User: The target is 2,3,4,5-tetrahydropyridine-2,6-dicarboxylate N-acetyltransferase from Bacillota.

Target sequence: MRRTTTYPVNGHNAMASWRRVAPFWRVAWNFFWIELSRFLPFLRLKSWLLRHLVGMDVAPTASIGVMAMPDILRPDLIHIGPESIIGYNVTILTHEFLPRAYRLGAVEIGAWVLIGANATILPGVRIGDGAIVGAGAVVTRDVPAGTMVGGVPARVIGRVDGDTRASRPGPPLSLEQETAP

Starting binder sequence: SLFPFTEEEEEILKEVKEKMKEFKSPMEAFEYIAKKYAGYNMYKVFRIPLIFFEVIVEELLNQ

Predicted structure:
Amino acid sequence: MRRTTTYPVNGHNAMASWRRVAPFWRVAWNFFWIELSRFLPFLRLKSWLLRHLVGMDVAPTASIGVMAMPDILRPDLIHIGPESIIGYNVTILTHEFLPRAYRLGAVEIGAWVLIGANATILPGVRIGDGAIVGAGAVVTRDVPAGTMVGGVPARVIGRVDGDTRASRPGPPLSLEQETAP
Amino acid sequence: SLFPFTEEEEEILKEVKEKMKEFKSPMEAFEYIAKKYAGYNMYKVFRIPLIFFEVIVEELLNQ
Repeated sequence: MRRTTTYPVNGHNAMASWRRVAPFWRVAWNFFWIELSRFLPFLRLKSWLLRHLVGMDVAPTASIGVMAMPDILRPDLIHIGPESIIGYNVTILTHEFLPRAYRLGAVEIGAWVLIGANATILPGVRIGDGAIVGAGAVVTRDVPAGTMVGGVPARVIGRVDGDTRASRPGPPLSLEQETAP
Repeated sequence: SLFPFTEEEEEILKEVKEKMKEFKSPMEAFEYIAKKYAGYNMYKVFRIPLIFFEVIVEELLNQ
């Protein structure tokens, strides 16, 4: 179940009343910086811009891939914990327009989470620490900590053991495991 | 500078520097500057963030 608040609108469709969601100048400012950030490969600069200029609650150690698309209207409702990876072209939504209403919901992404490329995160979901969201997934409900989800809509497909976090001792990297294509 | 600015925009840049010190956040400074100089002129609405980017980068490089 997603944690969203629904706001009915009268007259025209909800998107025509988008200014109820956020002030015009704030949306213009968010649009500029978010669109700029999508082309930046510099992880620390990108997270700094999104945090300080856009108001996203993104940890300094979170890595946000190119073309990731945070919500333009309410990026302030996005929370991304330490060491998490937001893959290529991920969409994170905190608002939804319906014909006669709009919804707002925070997205809370924990620590050490991987969001696979091209995934879509809907408003009002919480993604627990250490979770993995498969590439292309559409997340429509909470993801428990330490689980792997995939598909459209996303469903639990397993648990994450410790190896994706590289927390267990292993052979030294000098054993040239990288030399195997 | 990072971008070609007109003489008018260079004057706006000077005021952006002042307002970024005066307001609590760059977004609040932007709202003041955009309201004053852009109104609903969409070209100016998107040029003013470029001026802010110039000022921010200049401040970061001078630290």

All structures and binding changes here are computed predictions, not experimental observations.

What do the binder mutations P49T and I56L do to its affinity for the target?

Expert: Nothing meaningful; predicted affinity holds steady. In the binder's third helix, T49 rests against target F32 as proline does. L56 keeps isoleucine's contacts with target W33 and L53 but misses W48. Elsewhere, binder G39 gains a backbone hydrogen bond to target W25, while binder V45 and L50 lose their packing. These changes may offset each other, and the starting design stays.

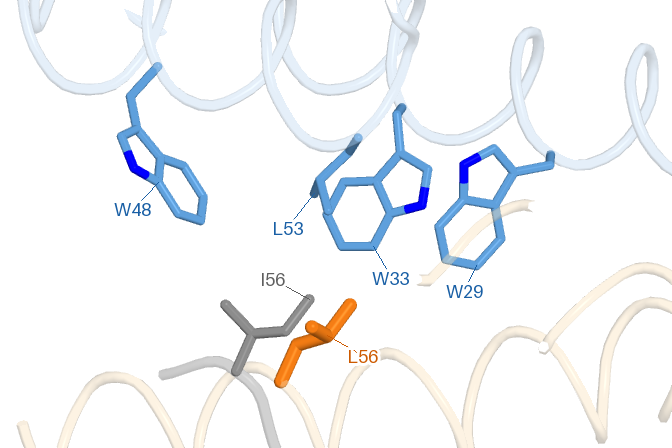
I56L near target W29, W33, W48 and L53, with the old side chain gray, the new one orange and target residues blue. Only one of the repeated predictions is pictured each time, with dashes for its possible hydrogen bonds; the discussion ignores those that don't recur across predictions.

User: Tell me plainly whether L13Y with N41D helps or harms binding.

Expert: It helps, according to the prediction. Binder position 13, in the first helix, and 41, in a loop, have no lasting target contact before or after, and binder F53 loses touch with target L36. The contacts do not explain the gain, but this mutant becomes the best design so far.

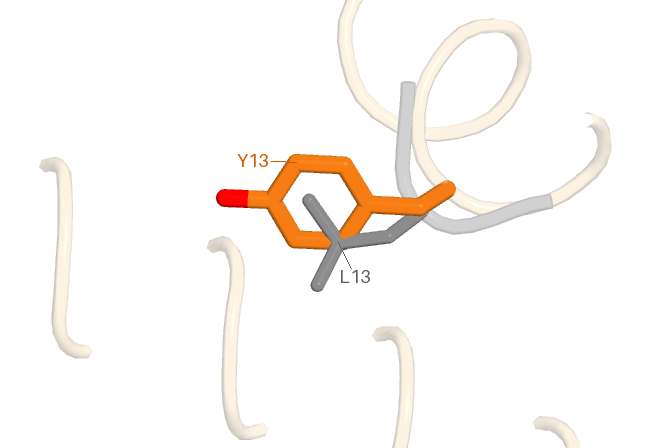
L13Y, with no target residue near enough to draw.

User: Would adding M27V and E31Y make the binder better?

Expert: Probably not; its predicted binding is worse, so neither is kept. In the binder's second helix, M27 lies against target R26 and W29, and binder E31 forms a salt bridge with that arginine. The mutant cannot be placed reliably on the target. Valine's shorter reach and the loss of the negative charge could both contribute.

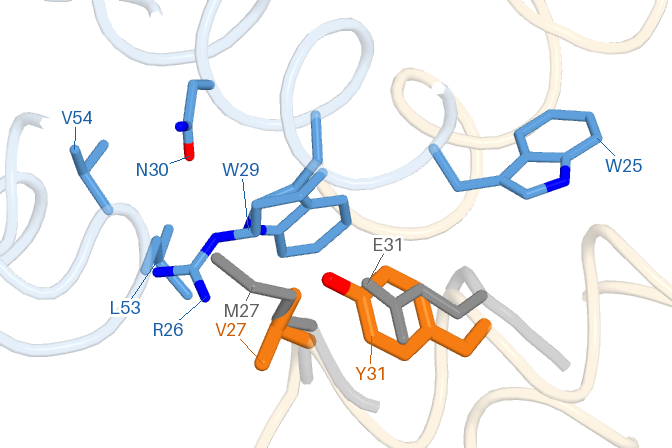
M27V and E31Y near target W25, R26 and W29.

User: Weaker or stronger: the binder with M27E and F30V?

Expert: Much weaker in the prediction, and both are dropped. Binder F30 sits against target W25 and W29, and binder M27 also covers the latter. The new contacts are uncertain, but shrinking a ring to valine and putting a charge beside it plausibly leaves these tryptophans poorly covered.

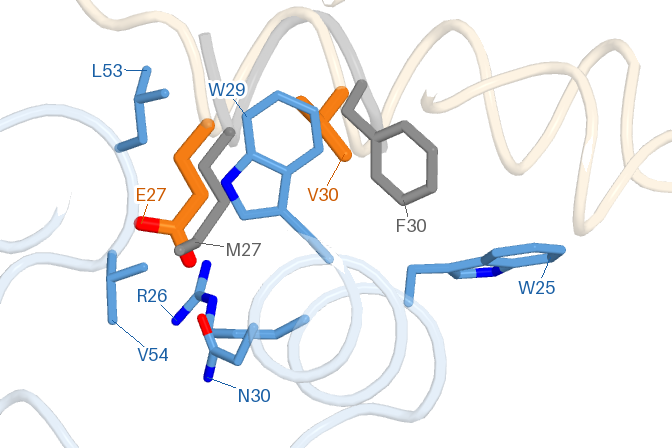
M27E and F30V laid onto the earlier design's pose, near target W25, R26 and W29.

User: What happens to binding in the mutant with A34S and Y40L?

Expert: It is predicted to go down, so the best design so far stands. Binder A34 meets target W25, while binder loop residue Y40 leans on target F24 and W25. No dependable arrangement emerges for the mutant. Serine may be too polar here, and leucine may cover the rings less well than tyrosine.

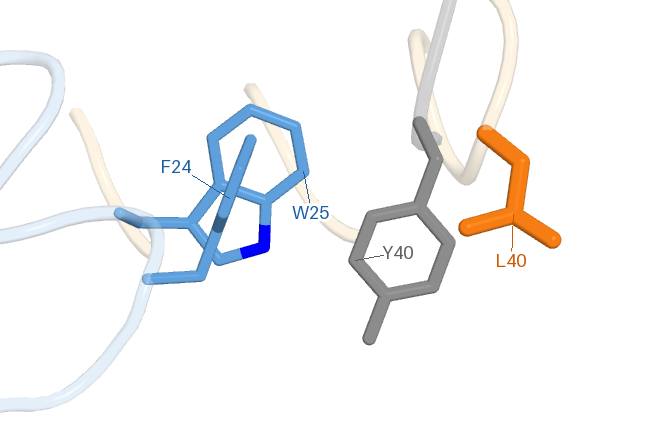
Y40L beside target F24 and W25.

User: What do P26M, M27Y and A34M do to affinity?

Expert: They lower predicted affinity sharply, and the mutant is set aside. The original residues line the binder's second helix: proline touches target W29 and L53, methionine target R26 and W29, and alanine target W25. Enlarging them all may crowd this face, though the mutant's placement is unclear and no single mutation can be blamed.

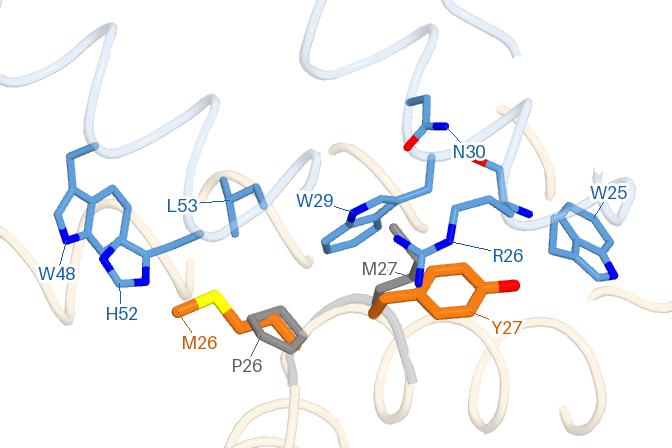
M27Y and P26M near target W25, R26, W29 and L53.

User: Tell me plainly whether A34V with F52Y helps or harms binding.

Expert: It harms predicted binding greatly, so neither carries forward. Binder A34 contacts target W25, and binder F52 contacts target W29. With no trustworthy structure for the mutant complex, one can only infer that branched valine fits badly or that tyrosine's hydroxyl is unwelcome in a nonpolar spot.

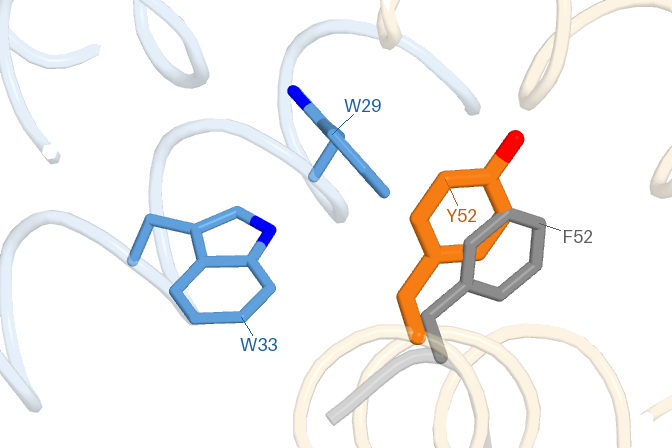
F52Y near target W29 and W33.

User: Would F30W and G39V make the binder better?

Expert: Probably not; modelled binding falls, and both are discarded. Binder F30 nestles against target W25 and W29, while binder G39 only grazes the former. How the mutant sits is unresolved. Tryptophan may be too bulky, or the loop may need glycine's backbone freedom.

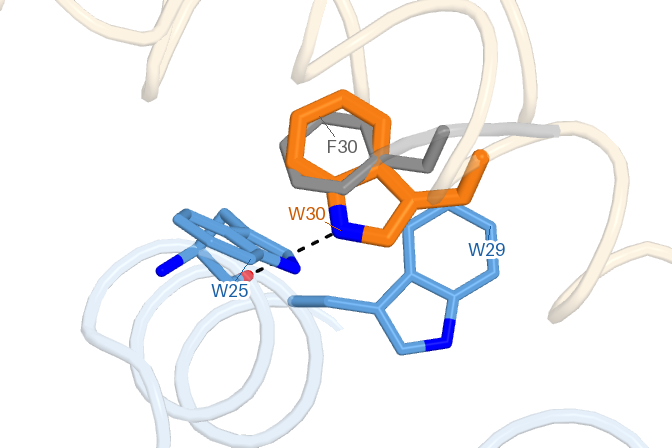
F30W beside target W25 and W29.

User: Weaker or stronger: F30W paired with G39F instead?

Expert: Weaker, the prediction says, so this pair is dropped too. Again there is no reliable placement to compare with binder F30's packing against target W25 and W29. Both mutants enlarge that ring and remove the glycine, so the effects cannot be separated.

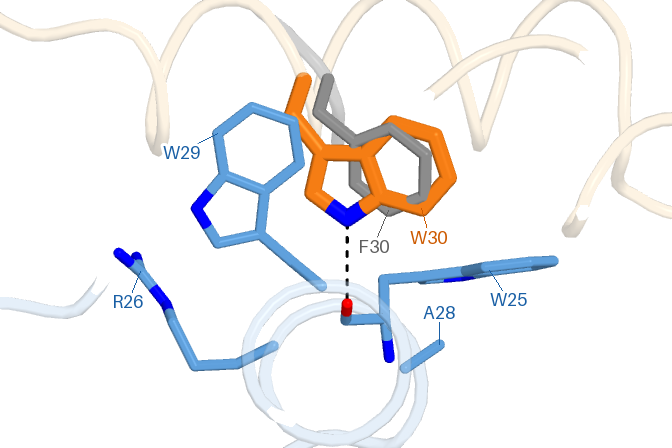
F30W near target W25, R26, A28 and W29.

User: What happens to binding with M27Q, K35L and F53L?

Expert: It is expected to drop, and none is retained. Beforehand, binder M27 touches target R26 and W29, binder K35 brushes target W25, and binder F53 meets target W33. The mutant's contacts are uncertain, but glutamine's polarity or the loss of the phenylalanine ring could weaken packing against the tryptophans.

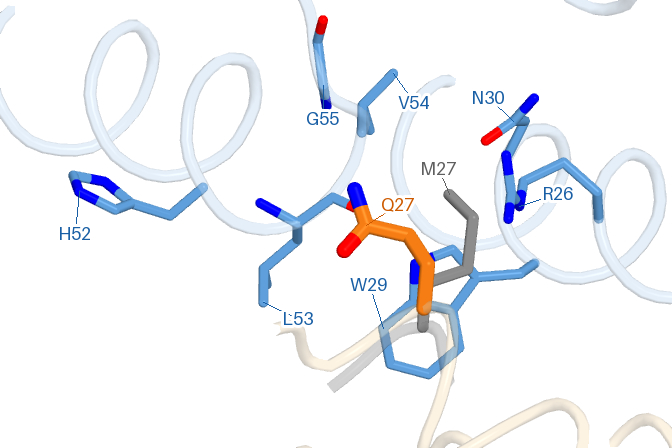
M27Q near target R26, W29, N30 and L53.

User: What do T6N, P49L and E59Q do to affinity?

Expert: They raise predicted affinity greatly, making this the best design so far. Where binder P49 touches only target F32, L49 also reaches target W29. Binder F53 gains target F32 and L36, and binder L60 gains target W48, although binder F46 and L50 lose contacts. Leucine offers more nonpolar surface and suits a helix better than proline. It is the likeliest contributor, since binder positions 6 and 59 have no stable target contact either way, but it is not tested alone.

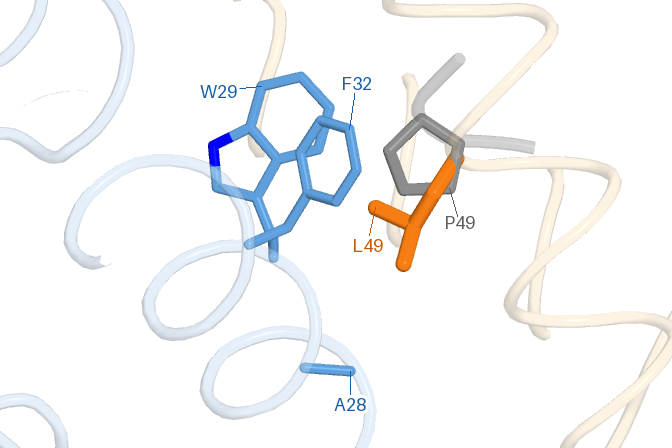
P49L near target A28, W29 and F32.

User: Tell me plainly whether adding P26I and M42L helps or harms binding.

Expert: It harms predicted binding severely, and both are rejected. Binder I26 keeps proline's contacts with target W29 and L53, but binder L42 only skims target F24, against which methionine packs. Binder Y40 also loses its packing against target R19. These modest losses do not fully explain so large a fall.

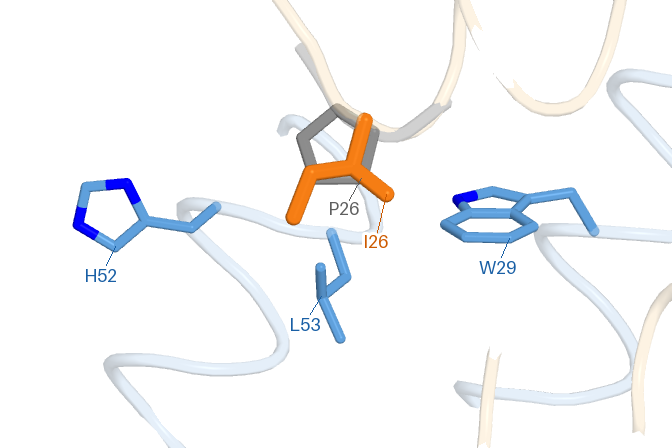
P26I near target W29, H52 and L53.

User: Would F30I and F53I make the binder better?

Expert: Probably not; computed binding is far worse, so both phenylalanines stay. Binder F30 covers target W25 and W29, and binder F53 now spans target F32, W33 and L36. The mutant finds no convincing fit, perhaps because isoleucine cannot replace those broad, flat rings.

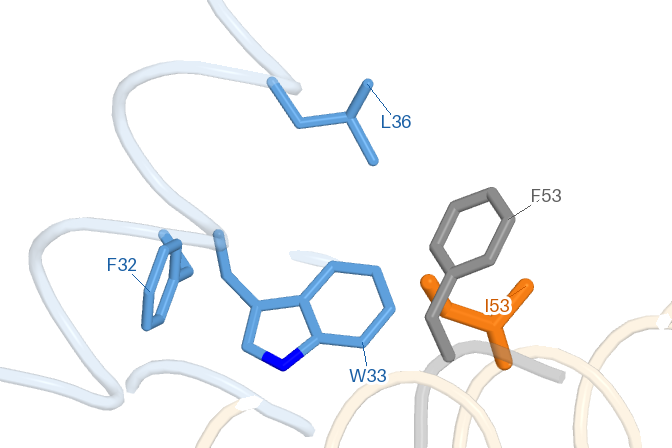
F53I near target F32, W33 and L36.

User: Weaker or stronger: the binder with E10K and M27Y?

Expert: Stronger in the prediction, and it becomes the best design so far. Binder Y27 keeps methionine's contacts with target R26 and W29, adds target W25, and hydrogen-bonds to the arginine's backbone. Meanwhile, binder E31 loses its packing and salt bridge with target R26, and binder Y40 loses a hydrogen bond to target R19.

Binder position 10 makes no persistent target contact before or after, so tyrosine is the more plausible cause, though not an isolated one. Its earlier poor showing may reflect the accompanying P26M and A34M.

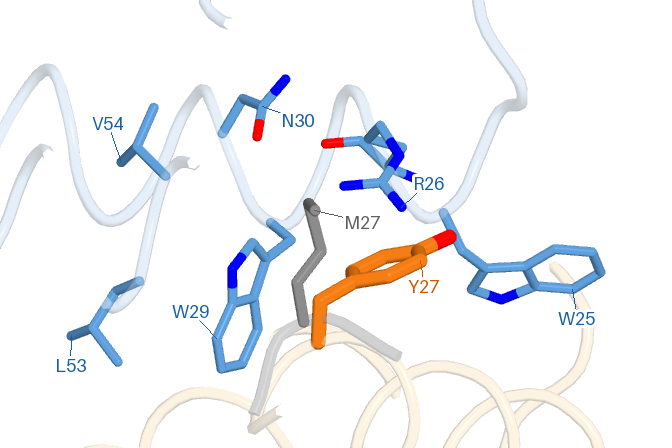
M27Y near target W25, R26 and W29.

User: What happens to binding with Y27S, F30I and L49E?

Expert: It is predicted to fall steeply, and none is kept. Binder S27 still touches target R26 and W29 but loses target W25 and the backbone hydrogen bond. Binder I30 retains only target W29, and binder E49 only target F32, bringing a charge to a nonpolar surface. Binder E31 and Y40 regain their links to target R26 and R19, apparently too little to offset the lost packing.

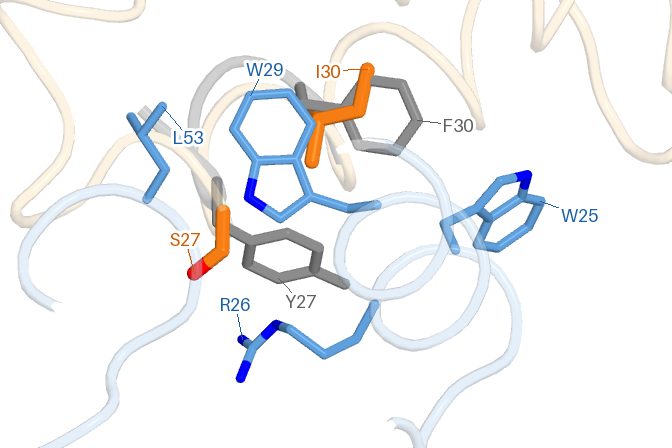
Y27S and F30I near target W25, R26, W29 and L53.

User: Which design is best overall, and what does this target want from a binder?

Expert: The best carries T6N, E10K, L13Y, M27Y, N41D, P49L and E59Q. It is predicted to bind far better than the start, with a confidently modelled interface.

Final sequence: SLFPFNEEEKEIYKEVKEKMKEFKSPYEAFEYIAKKYAGYDMYKVFRILLIFFEVIVEQLLNQ

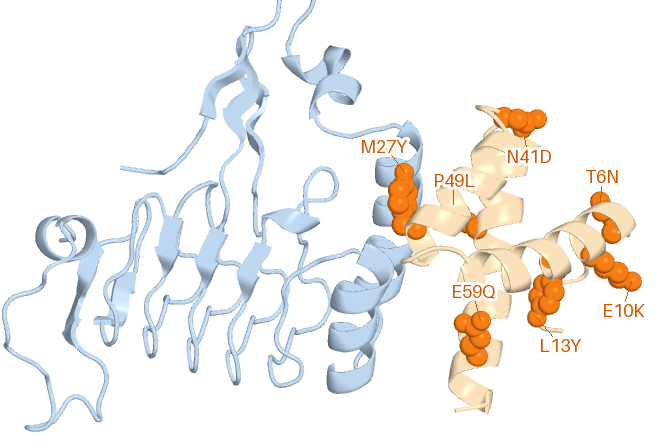
The final complex, with the target pale blue, the binder pale orange and side chains that differ from the start as orange spheres.

The predictions favor close nonpolar packing over the target's aromatic helical surface, especially W25, W29, F32 and W33. On the binder's second helix, that means proline at 26, tyrosine at 27 for packing and a hydrogen bond, phenylalanine at 30 and a small alanine at 34. In the following loop they favor G39 and aromatic Y40. On its third helix they favor M42, leucine at 49 and phenylalanines at 52 and 53, with L50, I56 and L60 extending the nonpolar face.

They disfavor mutants with valine, serine, glutamine or glutamate at binder position 27, smaller or larger residues at 30, replacements for A34, a negative charge at 49, or no ring at 53. Because the mutations come in groups, each of these preferences remains an inference.